User: My target is a response regulatory domain-containing protein from Pseudomonadota.

Its sequence, possibly a single domain, is: MQQDSAAQVLYVEDDRINIVLMEEVFRRLPGWELICAETGAEAMALLHEGLRPDLLLIDMNLPDTNGMDLFARLQADPRLAGLRCAALSADDDRRQVDAALAAGFSDYWIKPIAVPRFAAQLQASLALQTA

The starting minibinder is: PSLGERLKRRWIRALERILMEALKEYRKNNPKDADVLEKTIKRLIRILGGYEFNERFKSFVRSVLFFMMIFMDPGVSNEKLERLYREVAQ

Structure prediction before any mutation:
């Protein structure tokens, strides 16, 4: 069964180029599964239906919300508040980074992503999580 | 077609040519994966065709070029990647 060793990432990203590229990254990561949501609402629907990813990777700018607001909604639901979330953003302003980390995001990753570095960083992040 | 549309088509054709040339070499030792990557490349090209020609489009072209080249040739240097991007952009 694939899910016996599979770790799951829920990637919340509205841009189809970024989704397709991330799908290809994950195709090369044995033991990890990528699930994509194109809006904050779609992400919340999947979680309400019972999806419990090992990591939510949240683009901070989404068409229906922003990542901080999505994170706040997750924190407001006791069944979802413990989910590990990492931010993905083009904004490298130190105040934005500090605010996201202070709010409880586990990581803040800056766009654009250098592909070999990102794949290694993701694998390192996945190895640090309890499997 | 507008100037922007003609430039977009030129960029996309150059990107596709570069990626398909790399894929041809990659396929020699990776035929099944090359079949998957060919579908991925064509999907990315179709999506790019729907974008407006602007700085954001150019940024996505750079991302597609860099990701796909690295997937097919993990040893590719940053210098070669930048040279290939300049080739697309000329």

What is the site like?

Reply: The target offers a helical hydrophobic patch of Ile17, Val20, Leu21 and Val25, bordered by charged residues and the stretch from Lys111 to Pro116. The binder covers it mainly with its second and third helices. All structures and effects on binding here are computed, not measured.

User: Call the running best binder the template. Would changing its tyrosine 51 to methionine and phenylalanine 71 to isoleucine leave it binding any differently?

Reply: No, essentially no differently, as predicted. In a binder loop, Met51 loses tyrosine's hydrogen bond to target Asp15 and its packing against Ile17. On helix 3, Ile71 keeps target Arg28 and Val115 but leaves Glu24 and Val25. The contacts don't explain why these losses are tolerated. The start remains the template.

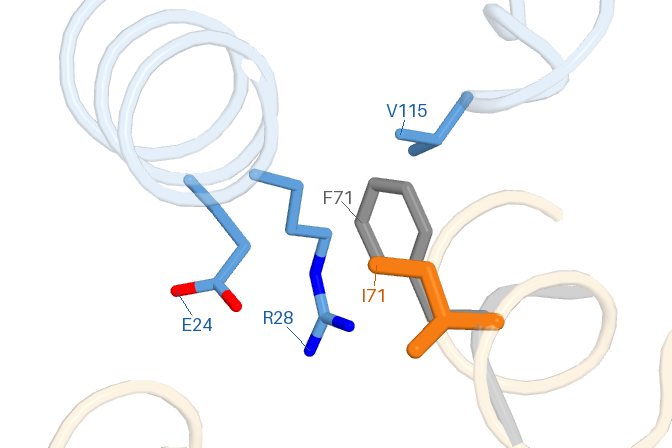
Phenylalanine 71 to isoleucine, with the old side chain in gray overlaid on the new pose, the new one in orange, and target Glu24, Arg28 and Val115 in blue. These views use one predicted model apiece and draw its polar contacts as dashes; some don't hold up in repeat predictions, and the text doesn't count them.

User: I'd welcome your opinion on whether phenylalanine 67 to valine, with phenylalanine 71 to isoleucine, pushes affinity up or down.

Reply: Up, by prediction. On helix 3, Val67 keeps target Leu21 but gives up Val25 and Val115, while Ile71 touches target Glu24, Arg28 and Val115. Binder Met68 and Thr40 gain packing against target Leu21 and Glu24, respectively, so removing two rings may let the helices settle better. This becomes the template.

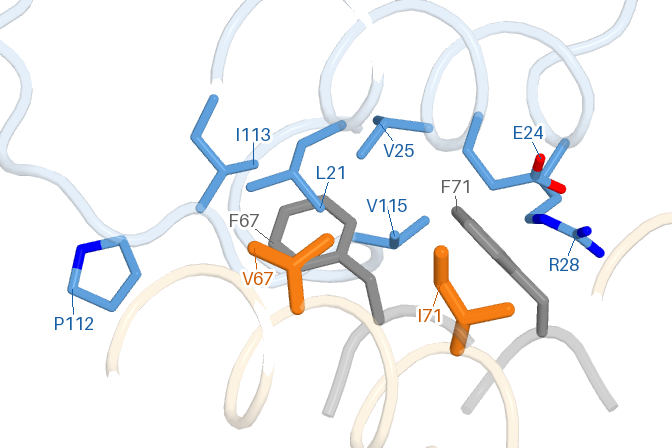
Phenylalanine 67 to valine and phenylalanine 71 to isoleucine, with target Leu21, Glu24, Arg28 and Val115.

User: What do serine 63 to isoleucine and valine 64 to methionine do to binding?

Reply: They weaken predicted binding. On helix 3, Ile63 gains packing against target Leu21 and Pro112, and Met64 retains target Ile17 and Leu21. However, binder Arg43 loses its salt bridge to target Glu23, perhaps because the added bulk shifts the binder.

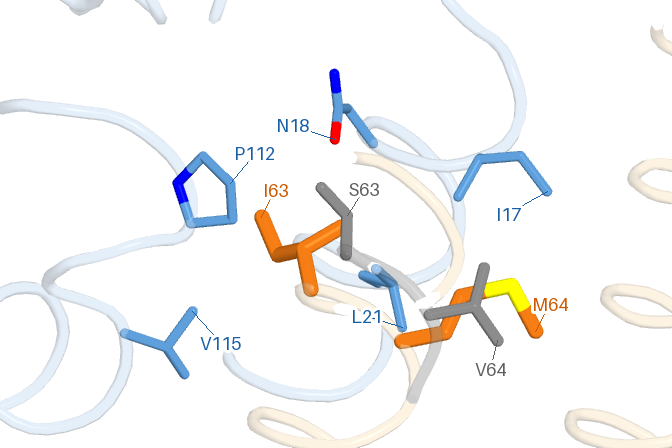
Serine 63 to isoleucine and valine 64 to methionine, with target Ile17, Leu21 and Pro112.

User: What do isoleucine 47 to leucine and isoleucine 71 to asparagine do to the strength of the complex?

Reply: They are predicted to weaken it. On helix 2, Leu47 preserves contact with target Arg16 and Ile17. Binder Asn71 keeps target Arg28 but loses Glu24 and Val115. A polar side chain may pack poorly there, though this step doesn't separate the replacements.

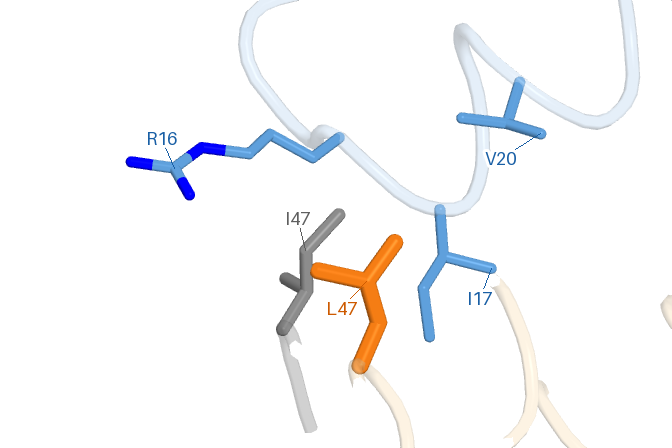
Isoleucine 47 to leucine, with target Arg16, Ile17 and Val20.

User: Does the binder bind better with phenylalanine 60 to serine and valine 64 to alanine?

Reply: Yes, better, as modelled. On helix 3, Ser60 still touches target Ile17 and offers Asp15 a hydrogen bond, which plausibly suits a carboxylate better than a ring does. Binder Ala64 only grazes target Ile17 and Leu21, while binder Tyr51 gains hydrogen bonds to the target backbone at Arg16 and Ile17. Both replacements enter the template.

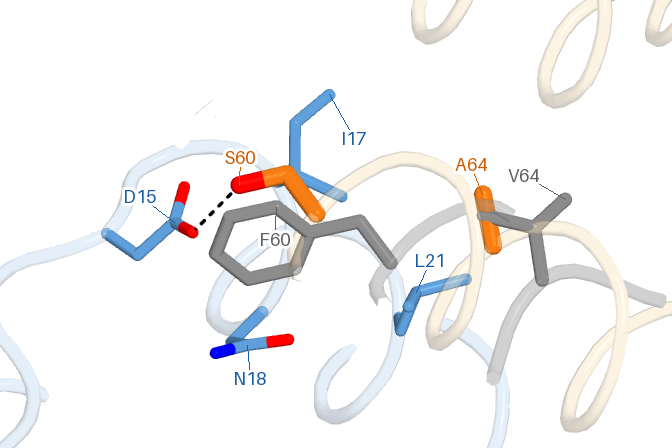
Phenylalanine 60 to serine and valine 64 to alanine, with target Asp15, Ile17 and Leu21.

User: Would arginine 43 to lysine and serine 59 to arginine leave it binding any differently?

Reply: No, predicted binding is essentially unchanged. On helix 2, Lys43 stays against target Val20 but drops the salt bridge to Glu23, suggesting that bridge is dispensable. Binder position 59 has no lasting target contact either way.

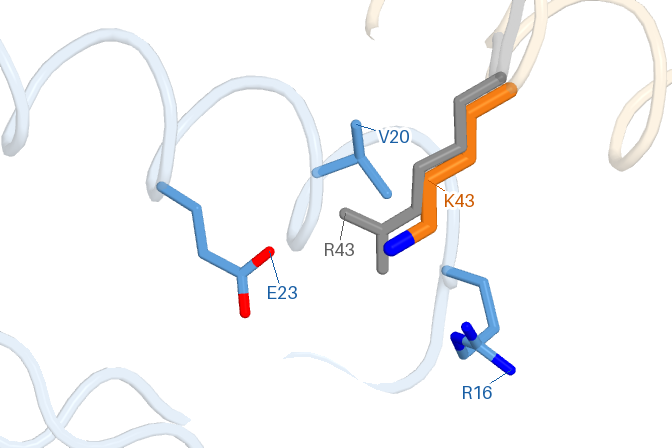
Arginine 43 to lysine, with target Arg16, Val20 and Glu23.

User: Do valine 36 to phenylalanine and leucine 44 to methionine push affinity up or down, in your opinion?

Reply: Neither direction, the predictions suggest. Both helix 2 positions keep their target partners: Arg27 for Phe36, and Ile17, Val20 and Leu21 for Met44. Flexible, nonpolar methionine seems a fair substitute for leucine.

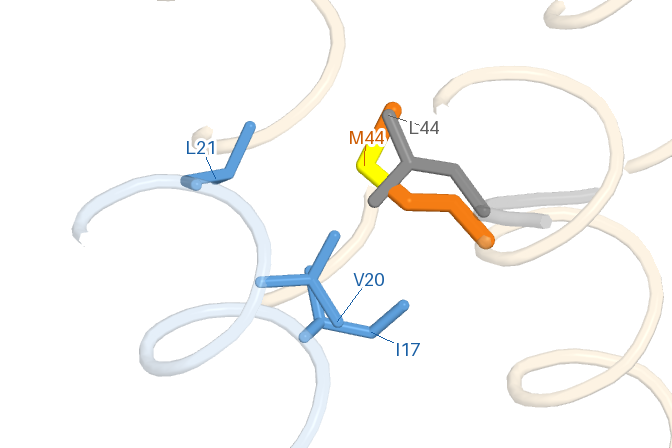
Leucine 44 to methionine, with target Ile17, Val20 and Leu21.

User: What do valine 36 to tryptophan and leucine 44 to valine do to binding?

Reply: Nothing notable; computed binding holds steady. The shorter Val44 keeps only target Ile17. Binder Trp36 adds a hydrogen bond to target Glu24, and binder Ala64 settles against target Leu21, which may compensate.

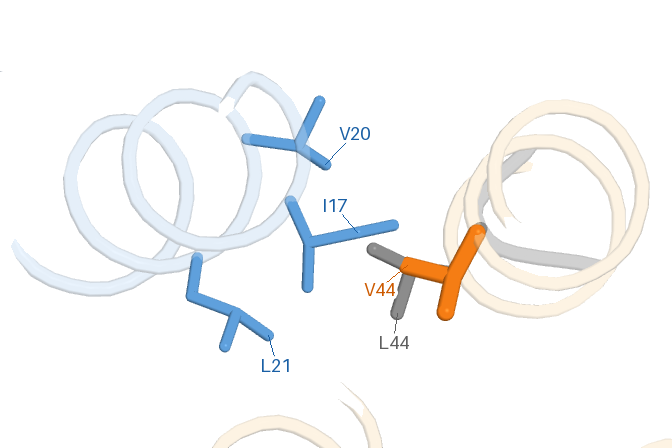
Leucine 44 to valine, with target Ile17, Val20 and Leu21.

User: What do leucine 44 to arginine and alanine 64 to glycine do to the strength of the complex?

Reply: They greatly weaken the predicted complex. No reliable pose emerges, so the new contacts are unknown. Arginine would bring charge to where leucine meets target Ile17, Val20 and Leu21, and glycine may destabilize helix 3.

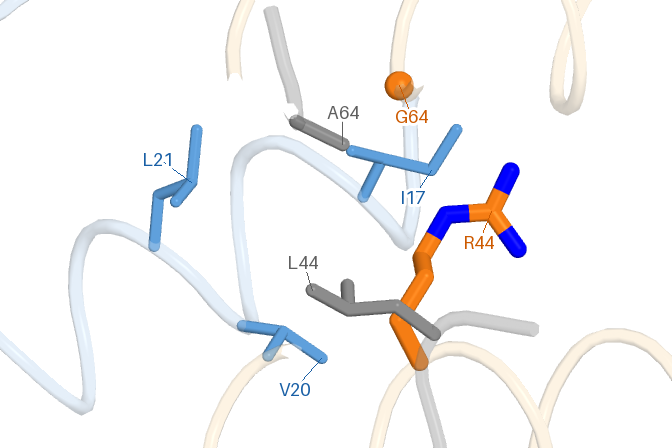
Leucine 44 to arginine and alanine 64 to glycine, with target Ile17, Val20 and Leu21.

User: Does the binder bind better with threonine 40 to valine and arginine 43 to lysine?

Reply: No, about the same, by prediction. On helix 2, Val40 lacks the hydroxyl that bonds to target Glu24, and Lys43 again loses target Glu23. Neither polar link appears essential.

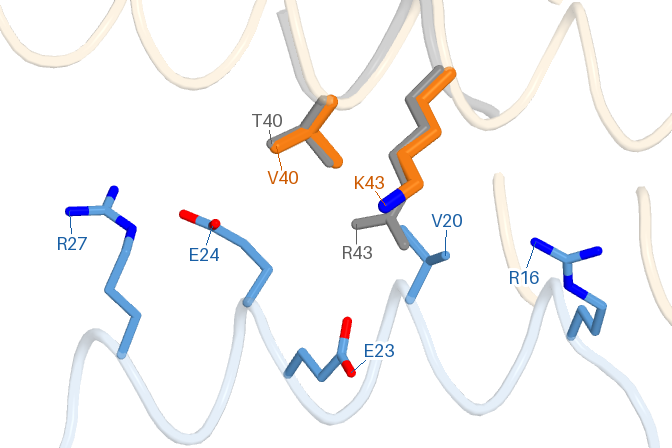
Threonine 40 to valine and arginine 43 to lysine, with target Val20, Glu23 and Glu24.

User: Would aspartate 33 to tyrosine and serine 63 to tyrosine leave it binding any differently?

Reply: Yes, more weakly, as modelled. On helix 2, Tyr33 trades a salt bridge with target Arg28 for packing there and on Arg27, plus a hydrogen bond to Glu24. Binder Tyr63 lies against target Asn18, Leu21 and Pro112. Yet binder Tyr51 loses its backbone bond to target Arg16, and binder Ile70 leaves target Ala114, so the rings may displace other contacts.

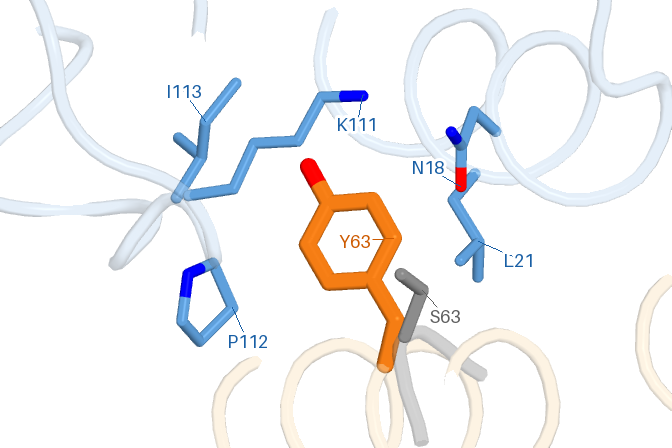
Serine 63 to tyrosine, with target Asn18, Leu21 and Pro112.

User: I'd welcome your view on whether phenylalanine 66 to aspartate and valine 67 to arginine push affinity up or down.

Reply: Down, the prediction says. On helix 3, Asp66 loses the ring's contact with target Pro112. Binder Arg67 reaches beyond target Leu21 to Val25, Val115 and the Ile113 backbone, but placing its charge among nonpolar residues is probably costly.

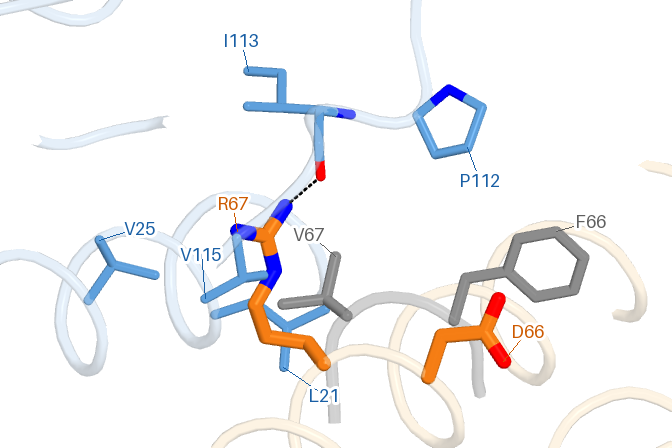
Phenylalanine 66 to aspartate and valine 67 to arginine, with target Leu21, Val25, Pro112 and Val115.

User: What do valine 36 to tyrosine and arginine 43 to histidine do to binding?

Reply: Nothing notable is predicted. Binder Tyr36 touches target Glu24 as well as Arg27. Binder His43 keeps target Val20 while shedding both the attraction to Glu23 and the like-charge approach to Arg16, changes that may cancel.

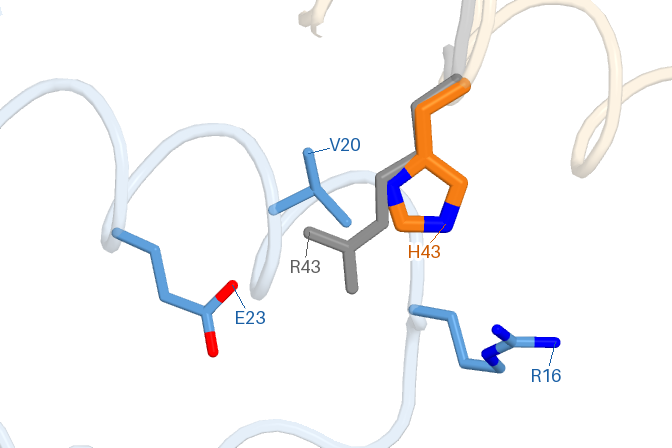
Arginine 43 to histidine, with target Arg16, Val20 and Glu23.

User: What do tyrosine 26 to histidine and aspartate 33 to asparagine do to the strength of the complex?

Reply: Its computed strength stays about the same. On helix 1, His26 loses just a glancing contact with target Arg28. Binder Asn33 swaps the salt bridge to that arginine for a hydrogen bond and removes a negative charge near target Glu24, possibly an even trade.

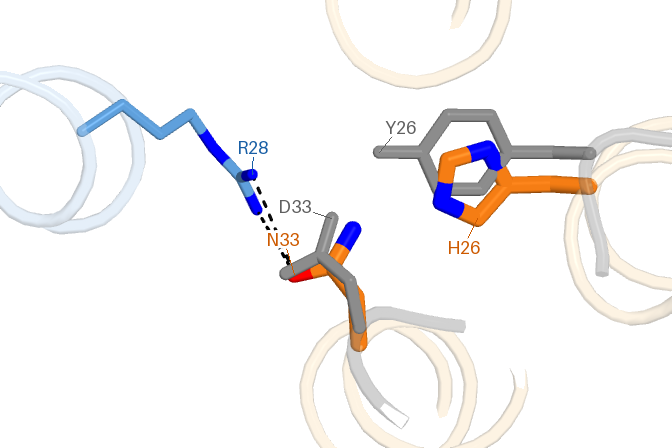
Tyrosine 26 to histidine and aspartate 33 to asparagine, with target Arg28.

User: Does the binder bind better with serine 63 to asparagine and isoleucine 70 to glutamine?

Reply: Yes, it is predicted to bind better. Where serine only brushes the target, Asn63 hydrogen-bonds to target Asn18 and touches Pro112. Further along helix 3, Gln70 bonds to the target backbone at Ile113 and Val115, which isoleucine's side chain cannot do. The amides likely satisfy polar groups beside the hydrophobic patch, though their separate shares are unknown. Both join the template.

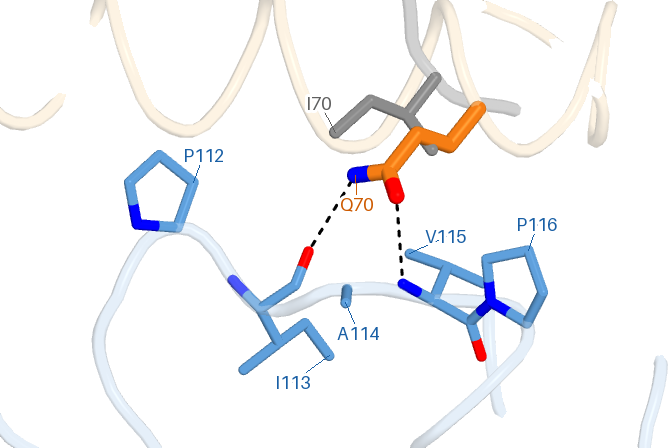
Isoleucine 70 to glutamine, with target Ile113, Ala114 and Val115.

User: Would leucine 37 to aspartate and alanine 64 to arginine leave it binding any differently?

Reply: Yes, far more weakly, by prediction. Without a trustworthy pose, the reasons are inferred. On helix 2, Leu37 rests against target Glu24 and Arg28, and aspartate could repel that glutamate. Binder Arg64 would crowd a long, charged side chain against target Leu21.

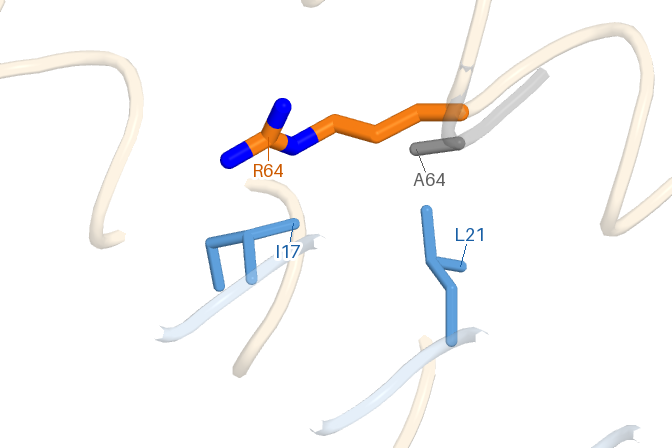
Alanine 64 to arginine, with target Ile17 and Leu21.

User: Which design ranks best overall?

Reply: The template from step 15, whose predicted binding is far better than the start's. It carries Ser60, Asn63, Ala64, Val67, Gln70 and Ile71, all on helix 3.

Its sequence is: PSLGERLKRRWIRALERILMEALKEYRKNNPKDADVLEKTIKRLIRILGGYEFNERFKSSVRNALFVMMQIMDPGVSNEKLERLYREVAQ

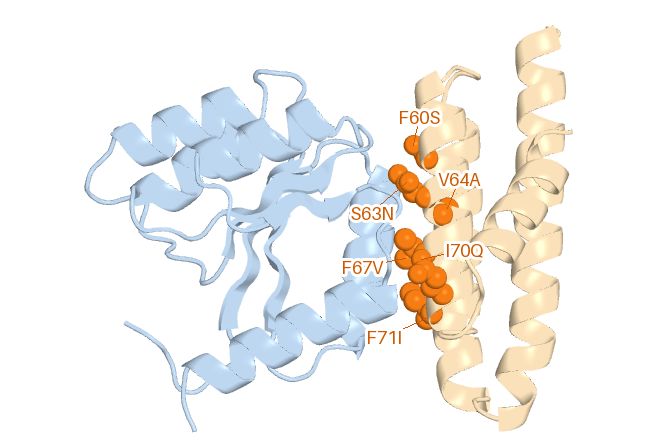
The final complex, with the target pale blue, the binder pale orange and side chains that differ from the start as orange spheres.

User: What does this target want from a binder?

Reply: The predictions favor a nonpolar center, with binder Leu44, Ile47, Leu48, Val67 and Met68 covering target Ile17, Val20 and Leu21. Nearby, they favor a small alanine at binder position 64, isoleucine at 71, and Phe66 against target Pro112. Around that center they favor hydrogen bonds: binder Tyr51 and Ser60 to target Asp15, Asn63 to target Asn18, and Gln70 to the target backbone. Binder positions 36 and 43 tolerate variety.

Because replacements come in pairs, individual credit is uncertain. Still, the predictions argue against charge at binder positions 37, 44, 64, 66 and 67, bulky side chains at 63 and 64, and a small polar residue at 71.